The binder, a nanobody, covered a surface of the putative bacterial acyl-CoA thioesterase YneP in which a hydrophobic patch at the end of a helix lay beside a loop rich in aspartate and arginine.

Target sequence: MVRTELRVIYGDTDQMGVVYYGNYLRFFEAGRNEFIRAKGLRYRDFEEAYLLRLPVVDAQVSYRSPARYDDLVAVETSLAEVRRASARFEYRIVRDGELLATGSTVHACVDLDGRVRRMPPELLARLSVGEAPGGPGKGG

Starting nanobody: QLQLVESGGGLVQAGGSLRLSCTASGSVFSEGWFRQGPGKEREFVANIYVETGRTYYADSVKGRFTISRDNAKNTLYLQMNSLKSEDTAVYYCAAREDEDGVDFVWGKGTRVTVSS

In silico complex, binder last:
Amino acid sequence: MVRTELRVIYGDTDQMGVVYYGNYLRFFEAGRNEFIRAKGLRYRDFEEAYLLRLPVVDAQVSYRSPARYDDLVAVETSLAEVRRASARFEYRIVRDGELLATGSTVHACVDLDGRVRRMPPELLARLSVGEAPGGPGKGG
Amino acid sequence: QLQLVESGGGLVQAGGSLRLSCTASGSVFSEGWFRQGPGKEREFVANIYVETGRTYYADSVKGRFTISRDNAKNTLYLQMNSLKSEDTAVYYCAAREDEDGVDFVWGKGTRVTVSS
């Protein structure tokens, strides 16, 4: 799990001062980017080294309580599942210990033609450092 | 084992042209070029998928470089036009043997030097 802090700004909110529901996906992306960096990777370097992409193919959000302008929120990002050609991230949005939202994204591994490919074992091993037992931490 | 042999490297003045060749000893699924400049990490240049013929280029070479393949000769080409000093590098041919493989097989490289 990697924790990323964000300050909610005016541009994140609707007219009622709560975060527009679609912007939670942008918070997830911020958390996922920091997760990948914490594993010693930059997404762009992966794209060039392997000629592969990891587009989002599914996204889910469950809303419990609104985030508001000027809140300091944490995005808690975890790698929940790794498969041969896909990965699923899970997210928790937290304010002062209170759970505001949860969600997940599923990413498919594809080549430049858009065809599904196996994720490189080296990528799987790197993403799995410090993650759940028995998962992708099994090398190669 | 698949083997890749590059040729066509050399010394050329800025603004000039060179054509690199890479002959593969067996079947390939996709083939491309990478390069490594002095003190730099290896970087992507261009790729072609054999089945579809679709080509992909790094932004730094778009419009100047053209990748192509002669399937009958099992030979990959890189036409490099409007060369710049920044294009100075060792150029490597790289290939994937099959659809399910993720690892590249690499050639030994051919040196390109662009003088001002």

All structures and changes in binding were computational predictions, not laboratory measurements. Residues were numbered sequentially along each chain, not by an antibody scheme. Each variant was made from, and compared with, the best design so far, called the working design. Mutated residues always belonged to the binder, and their contact partners to the target.

The first variant combined N to G at position 47 with R to K at position 96. N47 had rested against target L51, and R96 had hydrogen-bonded to the backbone of target Y50. The modelled interface deteriorated. No reliable pose emerged, although glycine may have left L51 less covered.

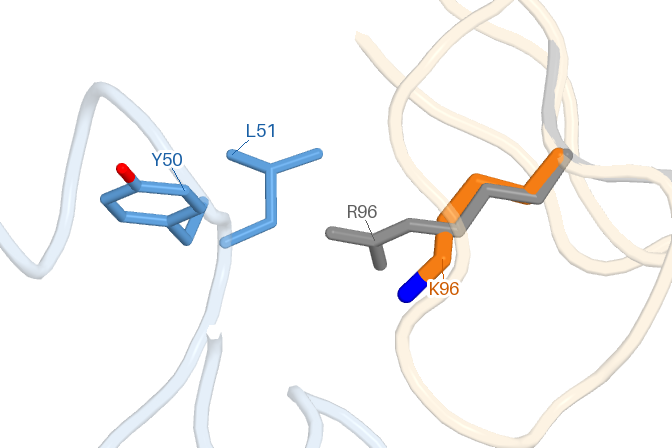
R to K at position 96 near target Y50 and L51, with the old side chain gray, the new one orange and target residues blue. These views use one predicted model apiece and draw its polar contacts as dashes; only those that persist from model to model count as bonds in the text.

F to K at position 29 was paired with Y to R at position 56. F29 had lain against R117, while Y56 had contacted L112 and hydrogen-bonded to its backbone and to D113. The pair was predicted to impair binding. Placement was uncertain, but added positive charge may have suited the arginine-bearing loop poorly.

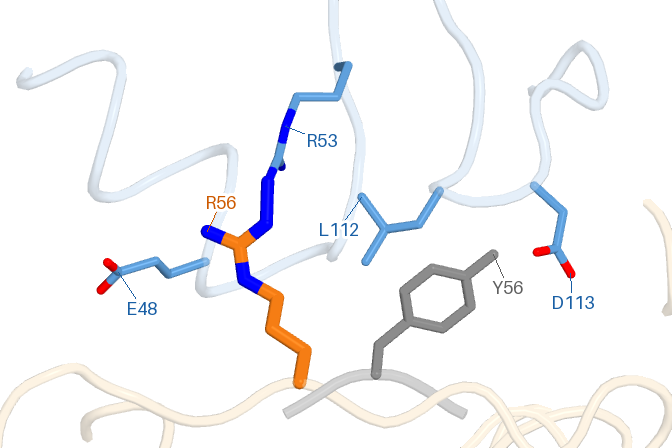
Y to R at position 56, with target E48, R53, L112 and D113.

Next came E to L at position 99 and F to Y at position 104. E99 had formed salt bridges with R115 and R117 and a backbone hydrogen bond to R117; F104 had covered Y50 and L51. The modelled interface worsened, leaving no dependable pose. Leucine's inability to form salt bridges was one plausible cause.

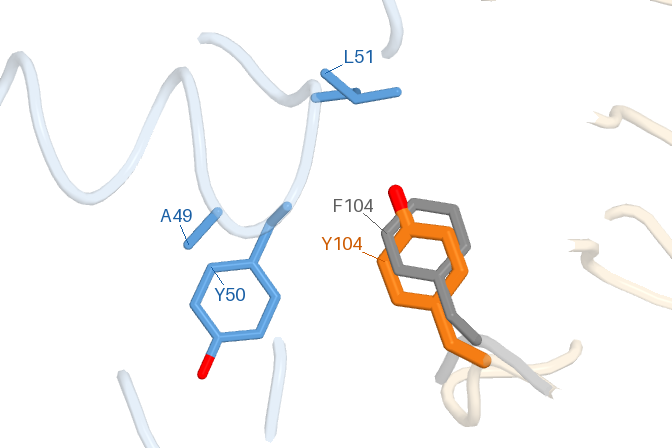
F to Y at position 104, with target A49, Y50 and L51.

Y to K at position 49 accompanied Y to V at position 56. Y49 had lain across D111, L112 and D113, and both tyrosines had hydrogen-bonded to the L112 backbone. Predicted binding weakened. New contacts could not be assigned, but neither replacement offered a ring to spread over the loop.

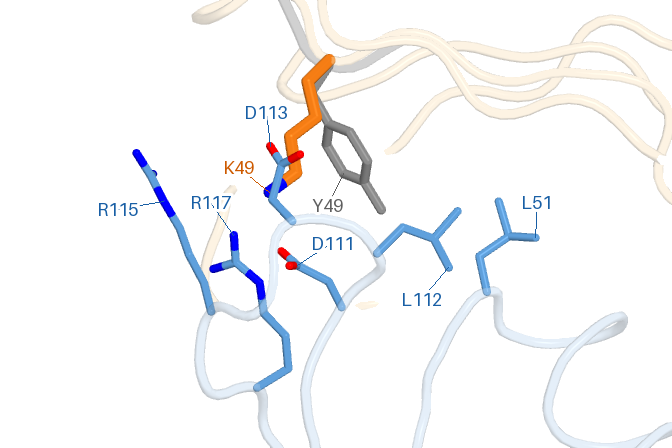
Y to K at position 49, with target D111, L112 and D113.

Y to K at position 49 was also combined with R to Y at position 54, altering the same loop-covering tyrosine and an arginine salt-bridged to D113. The modelled interface deteriorated. The pose was unresolved, possibly because two holds on one loop had been disturbed.

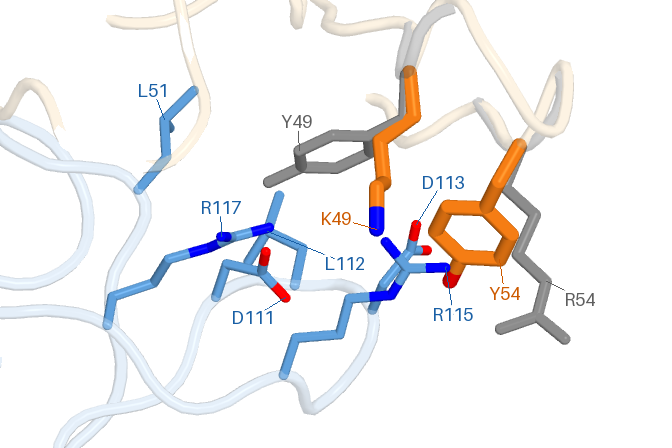
Y to K at position 49 and R to Y at position 54, near target L112 and D113.

Another variant carried T to S at position 52 and G to E at position 101. T52 had hydrogen-bonded to D113, whereas G101 had no consistent partner. The modelled interface improved, and this became the working design. S52 kept the hydrogen bond, and E101 only grazed R118. Extra negative charge near the target's arginines may have helped, though neither mutation was tested alone.

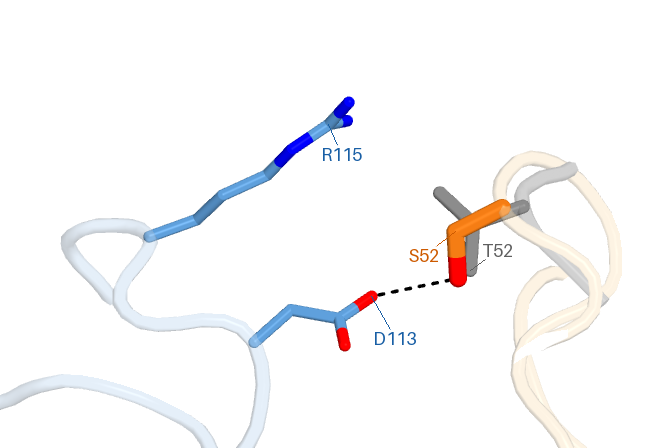
T to S at position 52, with target D113 and R115.

F to E at position 29 was joined by E to D at position 99. In the working design, F29 had leaned on R117 and E99 had made a backbone hydrogen bond to it. The mutations were predicted to improve binding and were both retained. E29 and D99 each formed salt bridges with R115 and R117, and binder D100 gained a backbone hydrogen bond to R118. These gains apparently outweighed any repulsion between E29 and nearby target D111.

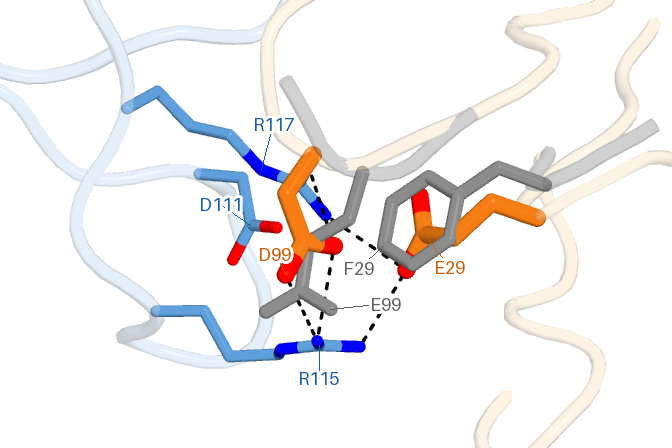
F to E at position 29 and E to D at position 99, with target D111, R115 and R117.

R to L at position 96 was then tried with D to E at position 99. R96 had hydrogen-bonded to the Y50 backbone, and D99 had paired with R115 and R117. The modelled interface deteriorated sharply. Without a trustworthy pose, contacts could not explain the loss or assign it to either mutation.

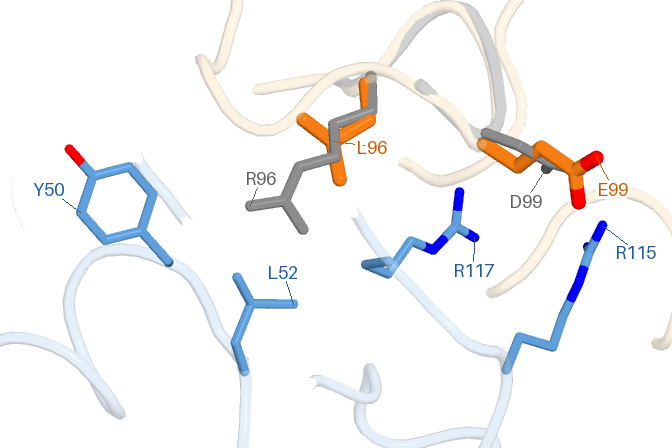
R to L at position 96 and D to E at position 99, near target Y50, R115 and R117.

The following variant coupled R to L at position 96 with E to F at position 29. R96 had reached the Y50 backbone, while E29 had bridged to R115 and R117 close to D111. Predicted binding improved, and both mutations were carried forward. F29 settled against both arginines, L96 brushed R117, and binder E101 gained a backbone hydrogen bond to R117, although D99 lost its salt bridge there. Relief of repulsion from D111 may have contributed, and L96 was evidently acceptable in this combination.

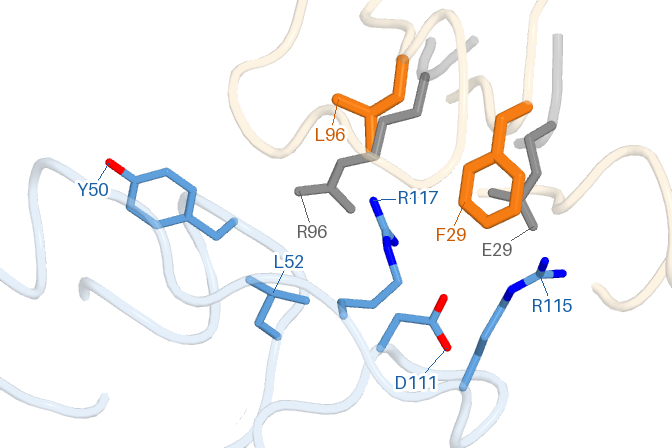
E to F at position 29 and R to L at position 96, near target Y50, D111, R115 and R117.

Y to N at position 49 came with D to N at position 103. Y49 had spanned D111 to D113, whereas D103 had scarcely reached Y50. The pair was predicted to impair binding severely. No pose was dependable, but losing the tyrosine's broad contact seemed the likelier cause.

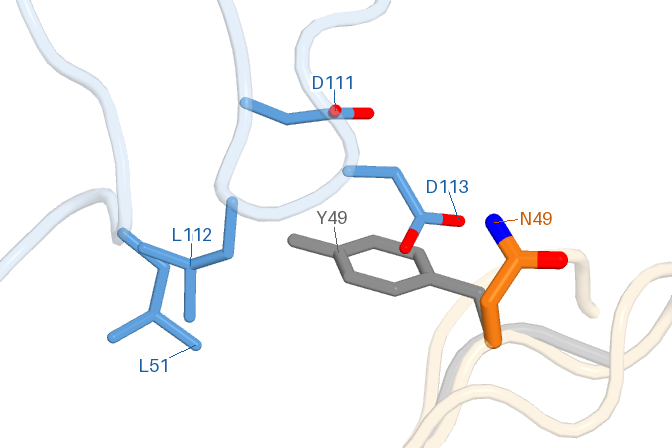
Y to N at position 49, with target L51, D111, L112 and D113.

F to Y at position 29 was combined with V to Y at position 102. F29 had contacted R115 and R117, and V102 had sat against R118 and P120. The modelled interface deteriorated. Y29 hydrogen-bonded to D111 and still touched R115, while Y102 additionally reached Y50 and P121. However, binder R54 and Y56 lost packing against D113, and Y56 its hydrogen bond there, suggesting that the larger side chains fitted at that site's expense.

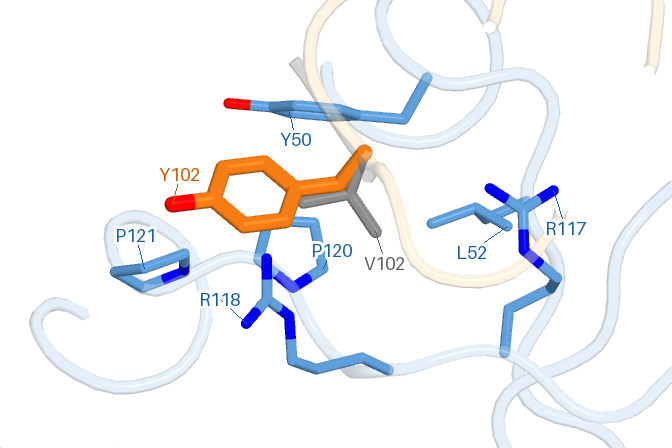
V to Y at position 102, with target Y50, R118, P120 and P121.

F to L at position 29 and Y to F at position 49 followed. F29 had rested on R115 and R117; Y49 had covered D111 to D113 and hydrogen-bonded to the L112 backbone. Predicted binding fell steeply, and the binder could not be placed reliably. The missing ring at 29 or hydroxyl at 49 could each have mattered.

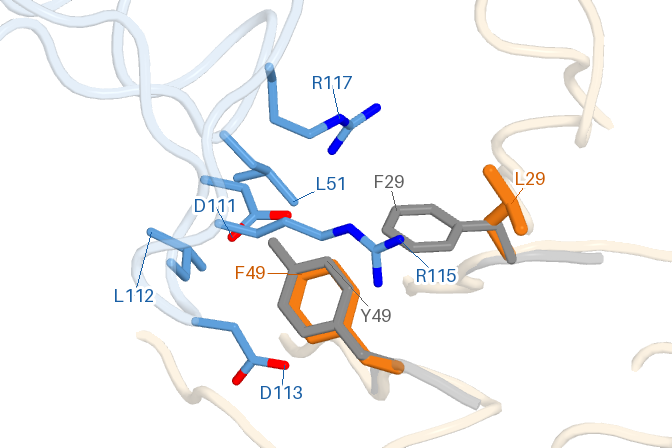
F to L at position 29 and Y to F at position 49, near target L112, R115 and R117.

Y to F at position 56 was paired with F to W at position 104. Y56 had packed against and hydrogen-bonded to L112 and D113, and F104 had met Y50 and L51. The modelled interface became far worse. With the pose uncertain, lost hydrogen bonding and crowding by tryptophan remained only possibilities.

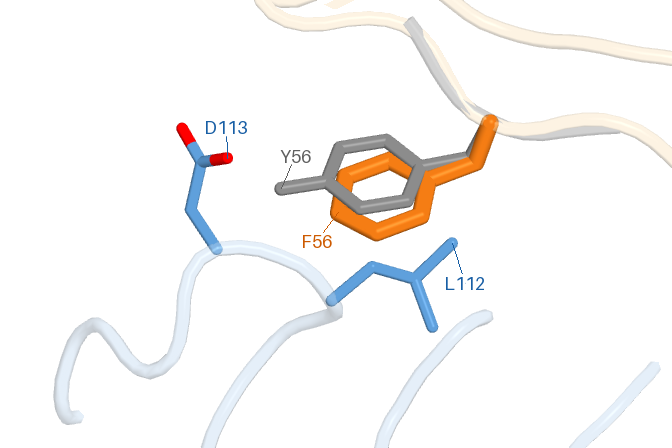
Y to F at position 56, with target L112 and D113.

D to Y at position 100 accompanied F to M at position 104. D100 had made a salt bridge with R84 and a backbone hydrogen bond to R118, while F104 had covered Y50 and L51. The mutations were predicted to impair binding greatly. The binder shifted, bringing Y100 against R117 and M104 against R118, and contacts from binder F29 to R115 and binder F44 to E48 were lost. Removing a charged and a hydrophobic anchor together probably allowed the movement.

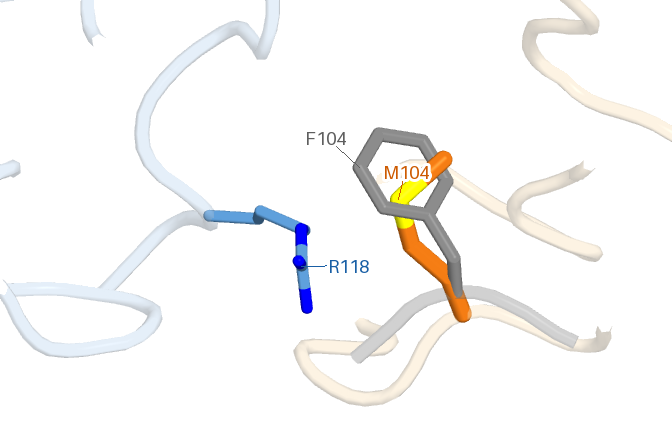
F to M at position 104, with target R118.

F to L at position 29 was tested with D to K at position 103. F29 had lain against R115 and R117, and D103 had lightly touched Y50. The modelled interface deteriorated markedly. No reliable contacts emerged, but ring loss or added positive charge near a basic surface may have been responsible.

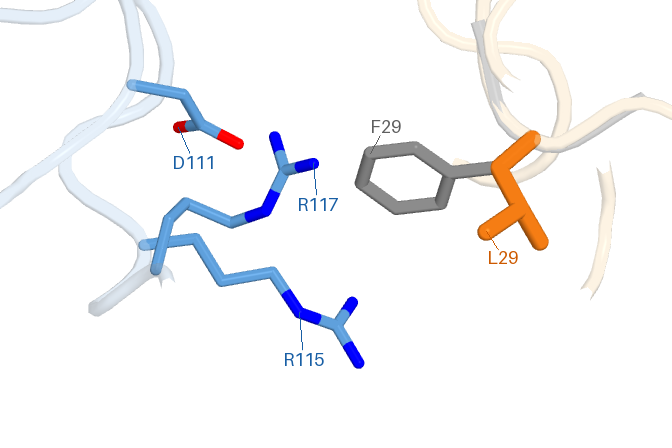
F to L at position 29, with target D111, R115 and R117.

The best design overall was the ninth variant: QLQLVESGGGLVQAGGSLRLSCTASGSVFSEGWFRQGPGKEREFVANIYVESGRTYYADSVKGRFTISRDNAKNTLYLQMNSLKSEDTAVYYCAALEDDDEVDFVWGKGTRVTVSS

It differed from the start by T to S at position 52, R to L at position 96, E to D at position 99 and G to E at position 101. Its predicted binding was far better than that of the start, and its interface was modelled with moderate confidence.

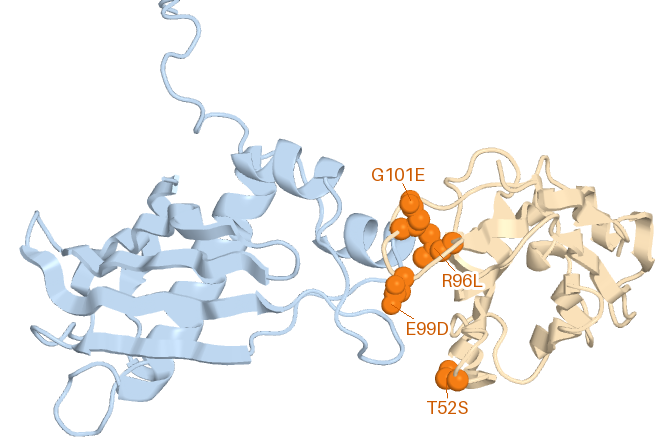
The final complex, with the target pale blue, the binder pale orange and side chains differing from the start as orange spheres.

Because mutations came in pairs, preferences at single positions remained inferences. Against target D111 to D113, the predictions favored binder tyrosines at 49 and 56, a small hydroxyl side chain at 52 and arginine at 54. Around target R84, R115, R117 and R118, they favored acidic residues at 51 and 99 to 101, with phenylalanine at 29, where glutamate also served in one combination. Binder F34, F44, N47 and F104 covered target L51, and compact V102 met target R118 and P120. The predictions disfavored combinations that replaced Y49, Y56 or F104, removed the acid at 99 or 100, introduced lysine, or enlarged positions 29 and 102 together.